# Nanobody variants against a putative response regulator from Leptospira

The nanobody covered a surface of its target, a putative response regulator from Leptospira, where a strand lay beside helices. This surface offered nonpolar side chains for packing and backbone groups for hydrogen bonding.

Target: MTKKNILIVEDEPFLGLNIKQKIESFGFHVIAVVPSGDEAFQIVSEKVPDLILMDINLEGSLDGIETAESLREQFSVPVLFLTGFLDETSKQRINQNSSYAYLMKPFSTDQLKEAVTGFMV

Starting binder: QVQLVESGGGLVQAGGSLRLSCAASGFTGDFKVSGWYRQAPGKQRELVAAIFLEVNTYYGDSVKGRFTISRGNAKNTVYLQMNSLSVEDTAVYYCARIADGNLGFTDEDVYDYWGQGTQVTVSS

Backbone model:
Amino acid sequence: MTKKNILIVEDEPFLGLNIKQKIESFGFHVIAVVPSGDEAFQIVSEKVPDLILMDINLEGSLDGIETAESLREQFSVPVLFLTGFLDETSKQRINQNSSYAYLMKPFSTDQLKEAVTGFMV
Amino acid sequence: QVQLVESGGGLVQAGGSLRLSCAASGFTGDFKVSGWYRQAPGKQRELVAAIFLEVNTYYGDSVKGRFTISRGNAKNTVYLQMNSLSVEDTAVYYCARIADGNLGFTDEDVYDYWGQGTQVTVSS
Repeated sequence: MTKKNILIVEDEPFLGLNIKQKIESFGFHVIAVVPSGDEAFQIVSEKVPDLILMDINLEGSLDGIETAESLREQFSVPVLFLTGFLDETSKQRINQNSSYAYLMKPFSTDQLKEAVTGFMV
Repeated sequence: QVQLVESGGGLVQAGGSLRLSCAASGFTGDFKVSGWYRQAPGKQRELVAAIFLEVNTYYGDSVKGRFTISRGNAKNTVYLQMNSLSVEDTAVYYCARIADGNLGFTDEDVYDYWGQGTQVTVSS
């Protein structure tokens, strides 16, 4: 069975590791946990993942949606945004792209599993 | 303005099959999530199946392998093919849809639109 590859973009290290642990428990491979859009771009350029989990905590970093939009210029990779807040402007930006979706925090482990597994079928 | 209409329900003998349809009107975009819920007498409404981002699917454990959710050629039509029906499948079946990309689709409170429901009755 070939494991599907997932990239996690999250600038809070403990949260990133927590998400990685859950994803691995579902049977998927996490190729990296990176804190920034620049590092995400580097990883994707070397190995295109099957899904990007993009925490869009907007404090002090480039907008997670902006990162996904920049990646889309060169790569066709679905993005699942993980967020505690999503205003109408951001919802509209996500909805304009058929490969983007989001999951609202707090989410259960089962909600994360069902959303992620749906991309990997 | 958005209206979901289910059809295809009815009476069927155990072991039989039914195909439910859900048509939408009054919506100009594509729904990102379409789901089928059911409510049996005296029970809470439960998610049976969902299709999201065009081709991705979810099935409840009790229907996995027997039911198939699909989209029609018209993007605003969704089907539920129900095979190997048993008395425990007797319920009102509801079409429900999410207009945006919220993948919390197992939480019924995130669905934007609901149909009126269609009765499925499985006789022994």

Residues were numbered sequentially along each chain, not by an antibody scheme. At the start, binder G101 and L103 in CDR3 paired backbone to backbone with target Y102, and binder L103 rested against target L80, A101, A115 and F119. CDR2 touched target A101, E114, G118 and F119, while K32 in CDR1 bonded to the backbone of target N95 and N97. All structures and effects were computed, and none was confirmed by experiment. Each round was compared with its parent, the best design up to that point.

Round 1. On this prediction, G104N would make binding stronger. The CDR3 glycine had only grazed the target, whereas asparagine lay against target strand residues L103 and M104 and hydrogen-bonded to the M104 backbone. A small polar side chain may have suited this stretch of strand, although contacts also shifted elsewhere, including a new bond from binder N56 to target G118. The variant became the parent.

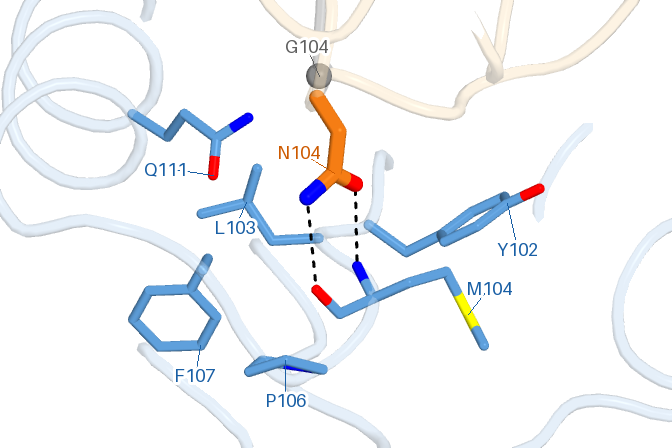
G104N near target L103, M104 and Q111, with the old residue in gray, the new side chain in orange and target residues in blue. Throughout, dashed lines are the polar contacts of just the one model drawn; the discussion ignores those that don't recur across predictions.

Round 2. Variant D100W+N102W behaved in the model as a severely compromised binder. Both original CDR3 residues had leaned on target Y102, and the aspartate had also hydrogen-bonded to it. The variant could not be placed reliably. Two large rings may have crowded the strand pairing, but neither mutation could be blamed individually.

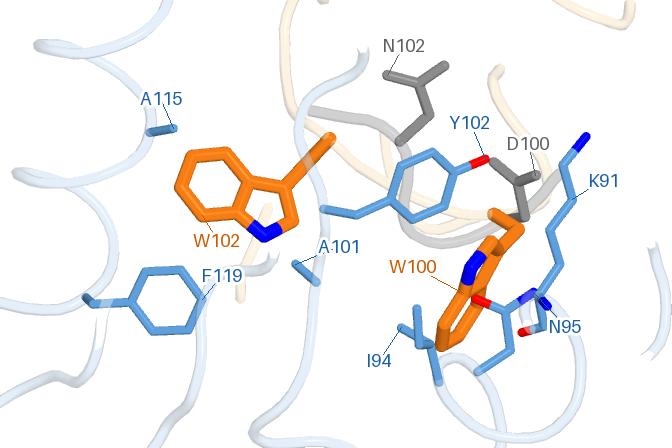
D100W+N102W laid onto the parent's pose, near target K91, N95 and Y102.

Round 3. For N56R, the prediction was likely no change in binding. The CDR2 asparagine had touched target G118 and bonded to its backbone, and the longer arginine extended both interactions to target F119. Losses elsewhere, including the bond from binder T106 to target Q111, may have offset this reach. The parent was retained.

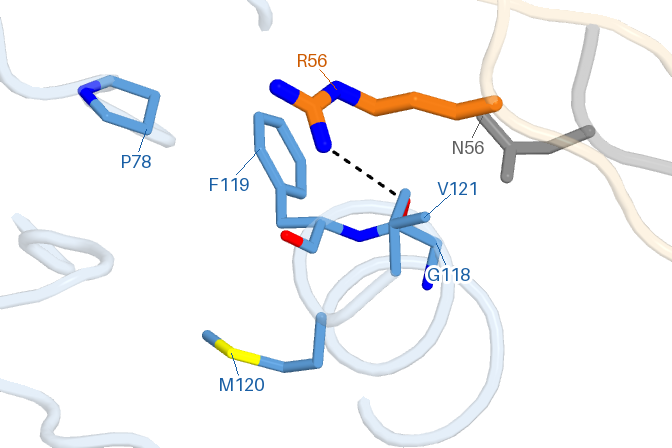
N56R beside target G118, F119 and V121.

Round 4. According to the prediction, E54G made the binder no better or worse at holding the target. Neither glutamate nor glycine made a lasting target contact from this CDR2 position, which suggested that the acidic side chain contributed little. The parent stayed unchanged.

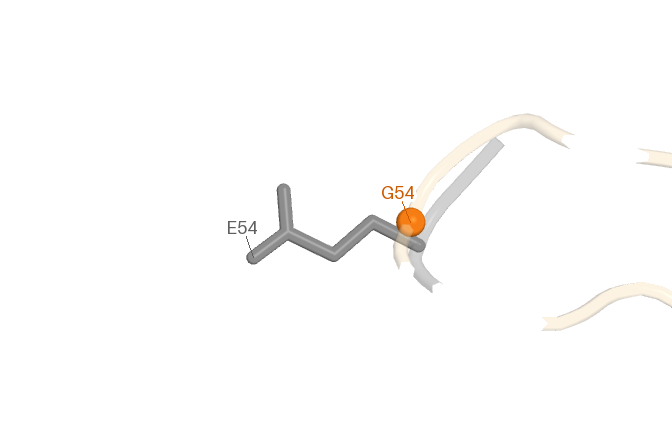
E54G, with no target residue close enough to be drawn.

Round 5. N102Q+N104A was evaluated for its computed effect on binding, and the call was neutral. Glutamine lay against target Y102 as asparagine had. Alanine gave up target L103 and M104, including the backbone bond, and touched target Q111 instead. That bond therefore seemed dispensable in this pair, perhaps because other contacts compensated, such as binder L103 returning to target F119. Neither mutation was kept.

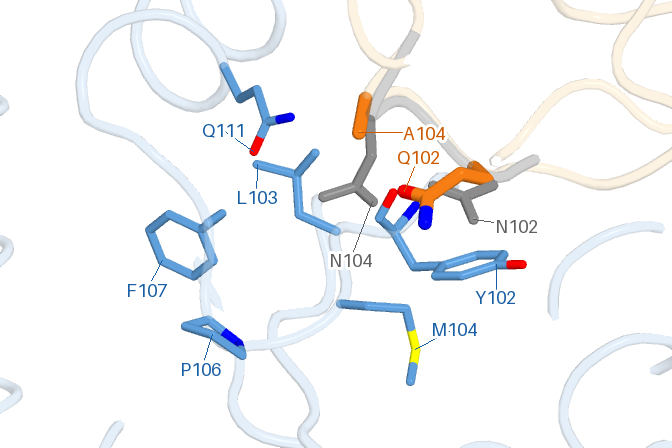
N102Q+N104A near target Y102, M104 and Q111.

Round 6. Our model suggested that D100L did not appreciably affect recognition of the target. Aspartate's bond and packing with target Y102 gave way to leucine contacts with target K91 and N95, and binder G101 lost its bond to N95. Nonpolar packing apparently could stand in for polar contacts here. The aspartate was retained.

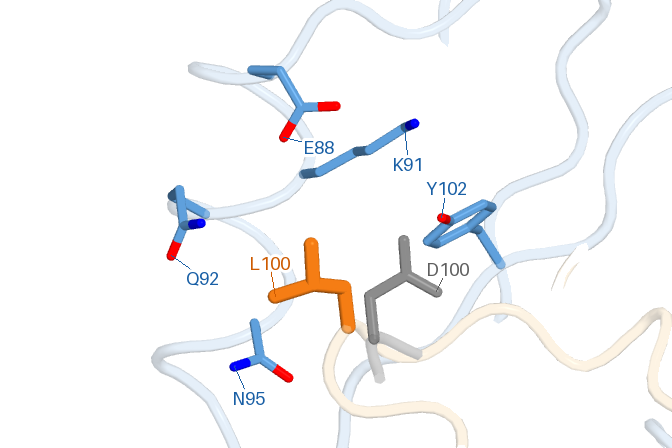
D100L among target K91, N95 and Y102.

Round 7. G101S+N104D would, on this prediction, make binding much weaker. Binder G101 had bonded through its backbone to target N95 and Y102, and binder N104 to the backbone of target M104. No dependable complex emerged for the variant. Serine may have crowded the close backbone approach, or aspartate may have brought an unsuitable charge; the pair did not separate these possibilities.

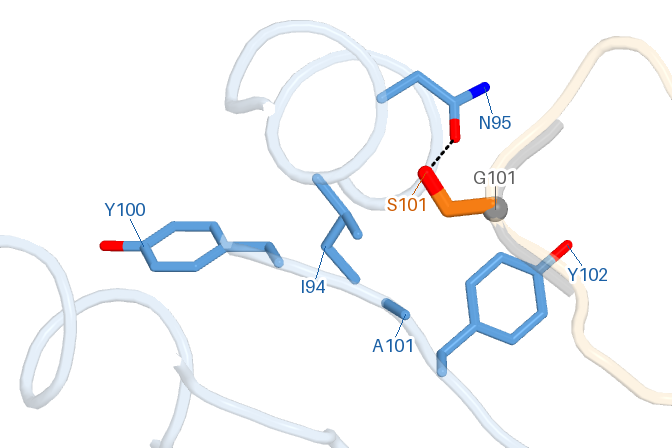
G101S beside target N95, A101 and Y102.

Round 8. Variant G101F+N102I was modelled as a compromised binder. Both positions left target Y102 as the nanobody adopted a different pose. Phenylalanine met target G118 and V121, while isoleucine touched target G118 and F119 and paired with the G118 backbone. The bulkier, more hydrophobic segment probably fitted the original strand pairing poorly.

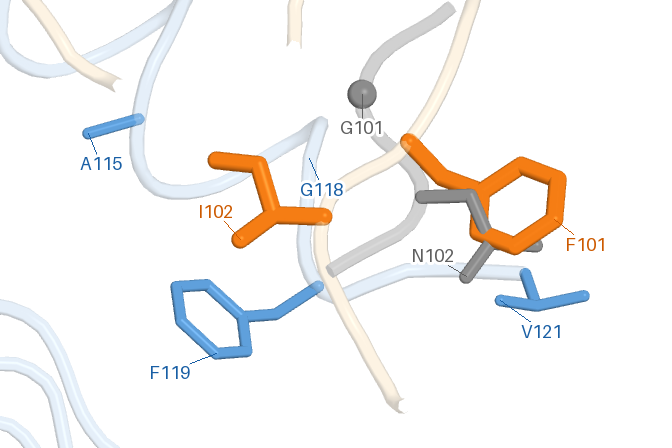
G101F+N102I near target G118, F119 and V121, with the parent laid onto the variant's pose.

Round 9. In short, the prediction for N104Y was likely much worse binding. Tyrosine kept the asparagine's contacts with target L103 and M104, reached target F107 and Q111, and added a bond to the target P106 backbone. Binder K32 also gained contacts, but binder F52, L53 and N56 lost theirs with target E114 or G118. Accommodating the ring may have drawn CDR2 off that helix, outweighing the local gains.

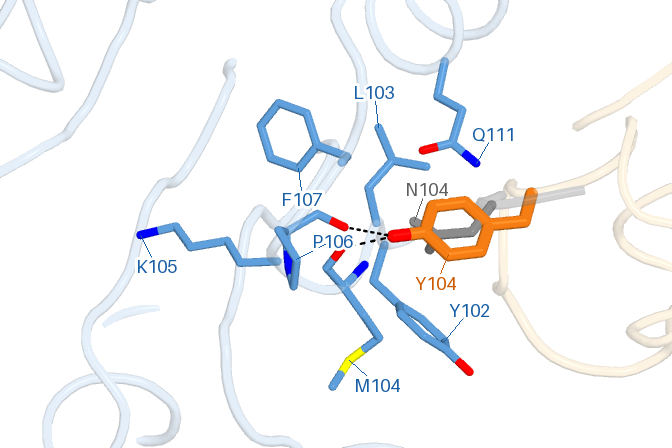
N104Y among target M104, P106, F107 and Q111.

Round 10. According to the prediction, L53Y left the binder worse at holding the target. The CDR2 leucine had rested on target G118 and F119, whereas tyrosine touched only F119. Binder K32 also lost its bond to the backbone of target Y100. The larger, rigid ring may have fitted this helical patch less well than a branched aliphatic chain.

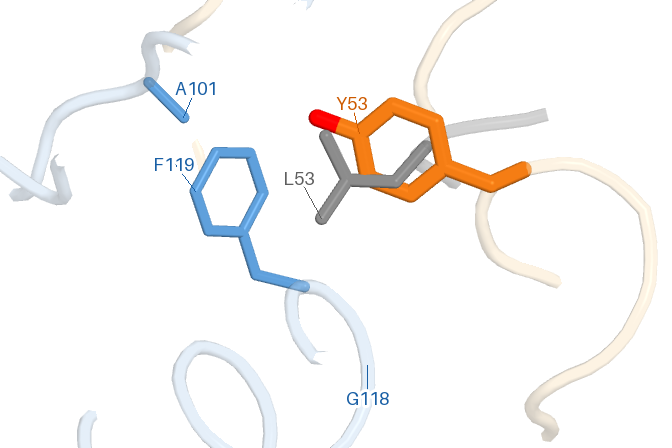
L53Y near target A101, G118 and F119.

Round 11. When L53E was evaluated for predicted binding, the call was strongly unfavorable. Leucine had covered target G118 and F119, but with glutamate the model found no trustworthy arrangement. A carboxylate is costly to bury against a nonpolar surface, a plausible reason why it fared worse than tyrosine.

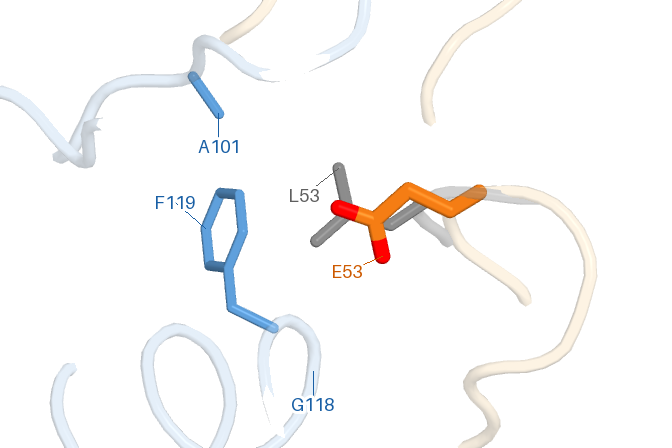
L53E laid onto the parent's pose, beside target A101, G118 and F119.

Round 12. Our model suggested that N104T hindered recognition of the target. Threonine touched target Q111 in place of target L103 and M104, and the same CDR2 contacts disappeared as with N104Y. Because alanine had been tolerated alongside N102Q, the missing backbone bond seemed an incomplete explanation. Threonine's branching close to the main chain may also have mattered.

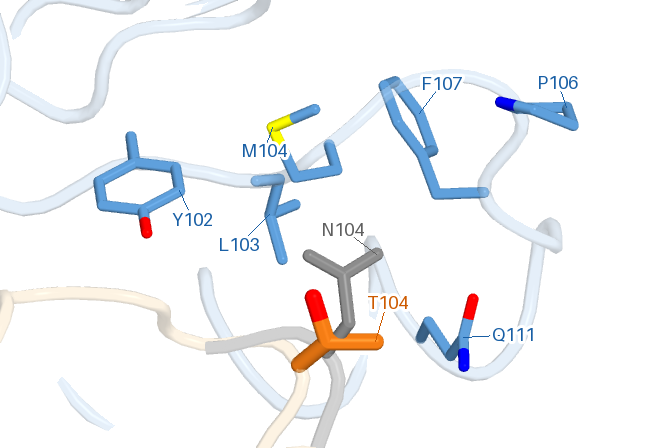
N104T near target L103, M104 and Q111.

Round 13. On this prediction, N56F+N102G would weaken binding greatly. The pair removed the CDR2 amide at target G118 and a CDR3 side chain lying against target Y102. The variant's placement was too uncertain to read new contacts. Added bulk at the helix or a looser CDR3 could each have contributed.

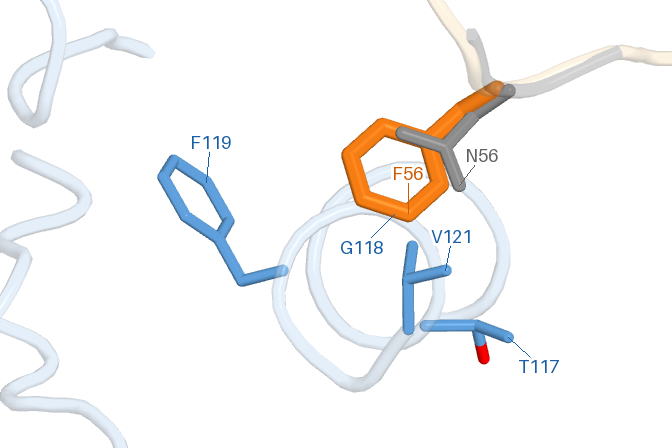
N56F laid onto the parent's pose, near target T117, G118 and F119.

Round 14. Variant K32R behaved as an improved binder in the model. The CDR1 lysine had bonded to the backbone of target Y100; arginine kept that bond and added one to the backbone of target S98 in the adjoining loop. Its broad guanidinium group probably bridged carbonyls more readily than lysine's amine. The variant became the parent.

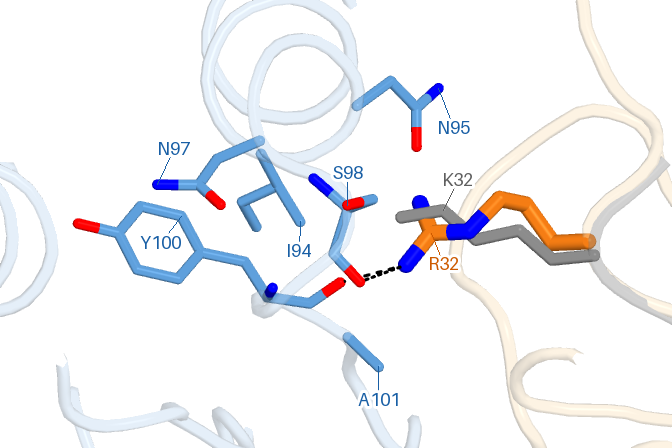
K32R beside target N97, S98 and Y100.

Round 15. For N102G+T106N, the computed verdict was likely much worse binding. Glycine scarcely reached target Y102, where asparagine had packed. At binder position 106, the threonine's hydrogen bond to target Q111 gave way to glancing contact with target Q111 and E114. CDR3 thus appeared to lose support on both strand and helix, although each mutation's share remained unknown.

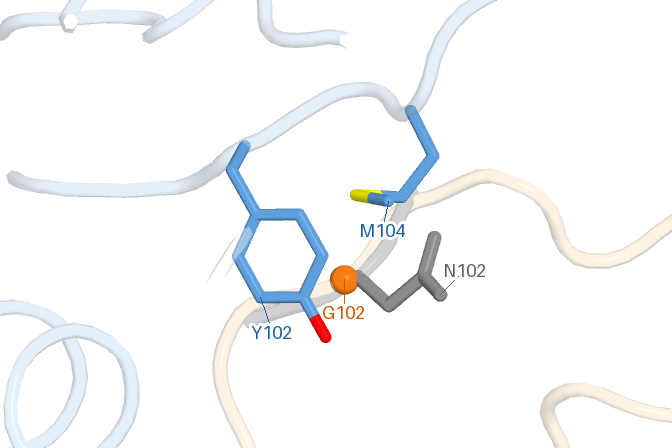
N102G near target Y102 and M104.

Round 16. R32F was predicted to make the binder worse at holding the target. Phenylalanine leaned on target N95 but could not replace arginine's bonds to the backbone of target S98 and Y100. Together with the lysine result, this suggested that hydrogen-bond donors mattered more here than bulk.

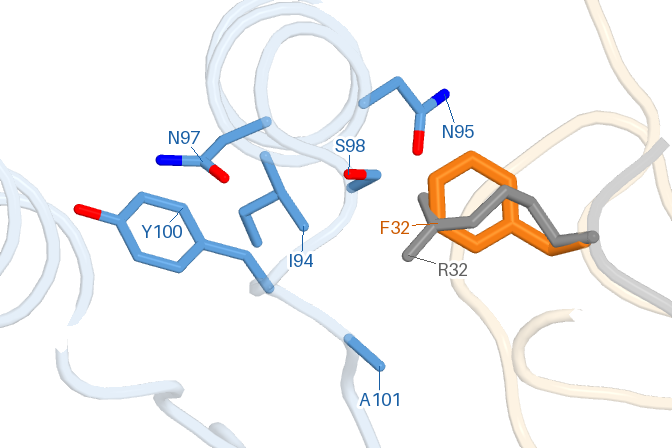
R32F near target N95, S98 and Y100.

Round 17. E54G+V55G was assessed for its modelled effect on binding, and the call was favorable. Neither original CDR2 residue had held a stable contact, and the glycines only brushed the target near V121. Binder N56, however, gained bonds to target E114 and packing on target T117, while binder L53 left target G118 and F119 and binder R32 lost target S98. A more flexible loop may have settled differently on the helix. E54G alone had been neutral in an earlier parent, pointing to V55G or the combination. Both mutations were carried forward.

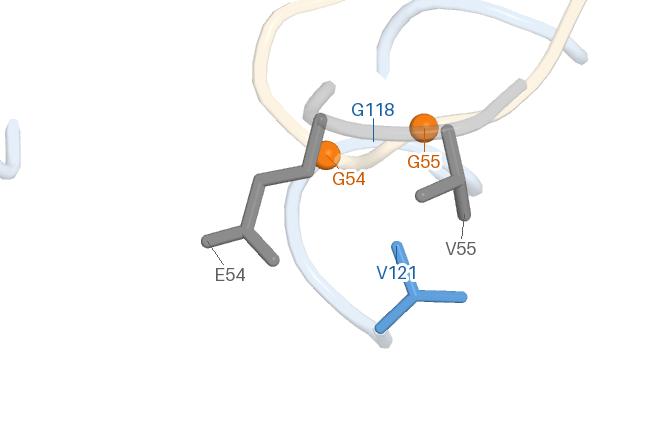
E54G+V55G near target G118 and V121, with the parent laid onto the variant's pose.

Round 18. Our model suggested that N104D severely hindered recognition of the target. Asparagine had packed against target L103, M104 and Q111 and bonded to the latter two. Aspartate kept only the Q111 bond, and binder F52 and N56 lost target E114. Although similar in shape, aspartate lacks the amide donor and carries a charge that probably suited the nearby backbone carbonyls poorly. This mutation might also have accounted for round 7.

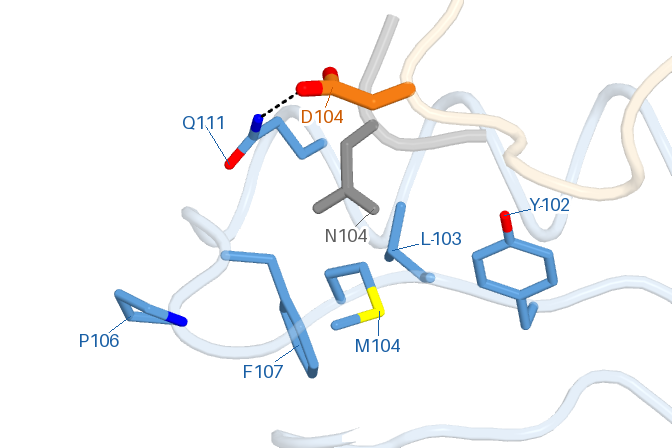
N104D beside target L103, M104 and Q111.

The best design overall was K32R+E54G+V55G+G104N, from round 17. Its predicted binding ranked far above that of the start, and its interface was modelled with confidence.

Final binder: QVQLVESGGGLVQAGGSLRLSCAASGFTGDFRVSGWYRQAPGKQRELVAAIFLGGNTYYGDSVKGRFTISRGNAKNTVYLQMNSLSVEDTAVYYCARIADGNLNFTDEDVYDYWGQGTQVTVSS

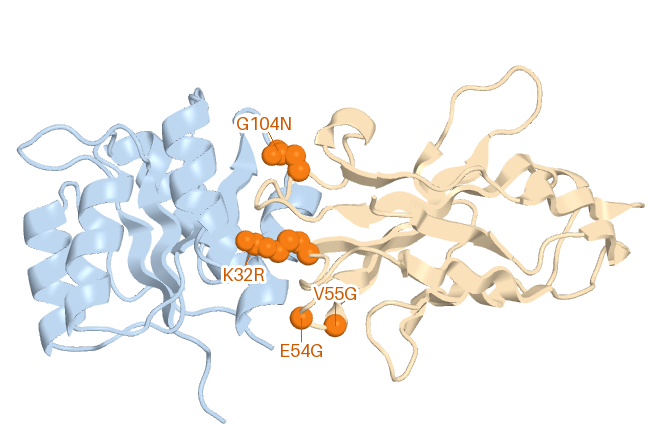
The whole final complex, with the target in pale blue, the binder in pale orange and the side chains that differ from the start as orange spheres.

Taken together, the predictions favored a CDR3 paired with the target strand, with binder G101 and L103 bonded to the backbone of target Y102 and the leucine against target A101 and A115. Asparagine was preferred at binder position 104, linking target M104 and Q111, with binder F105 and T106 on the neighboring helix. Binder position 100 accepted aspartate or leucine, and position 102 carried an amide in every variant that held its rank. Outside CDR3, the predictions favored arginine at binder position 32 as a donor to the target backbone, leucine at 53, glycines at 54 and 55, and a hydrogen-bonding side chain at 56.

They disfavored aspartate, tyrosine or threonine at binder position 104, glutamate or tyrosine at 53, and phenylalanine at 32. Bulky pairs within binder positions 100 to 102 and glycine at 102 also fared poorly, although that evidence came only from combined mutations.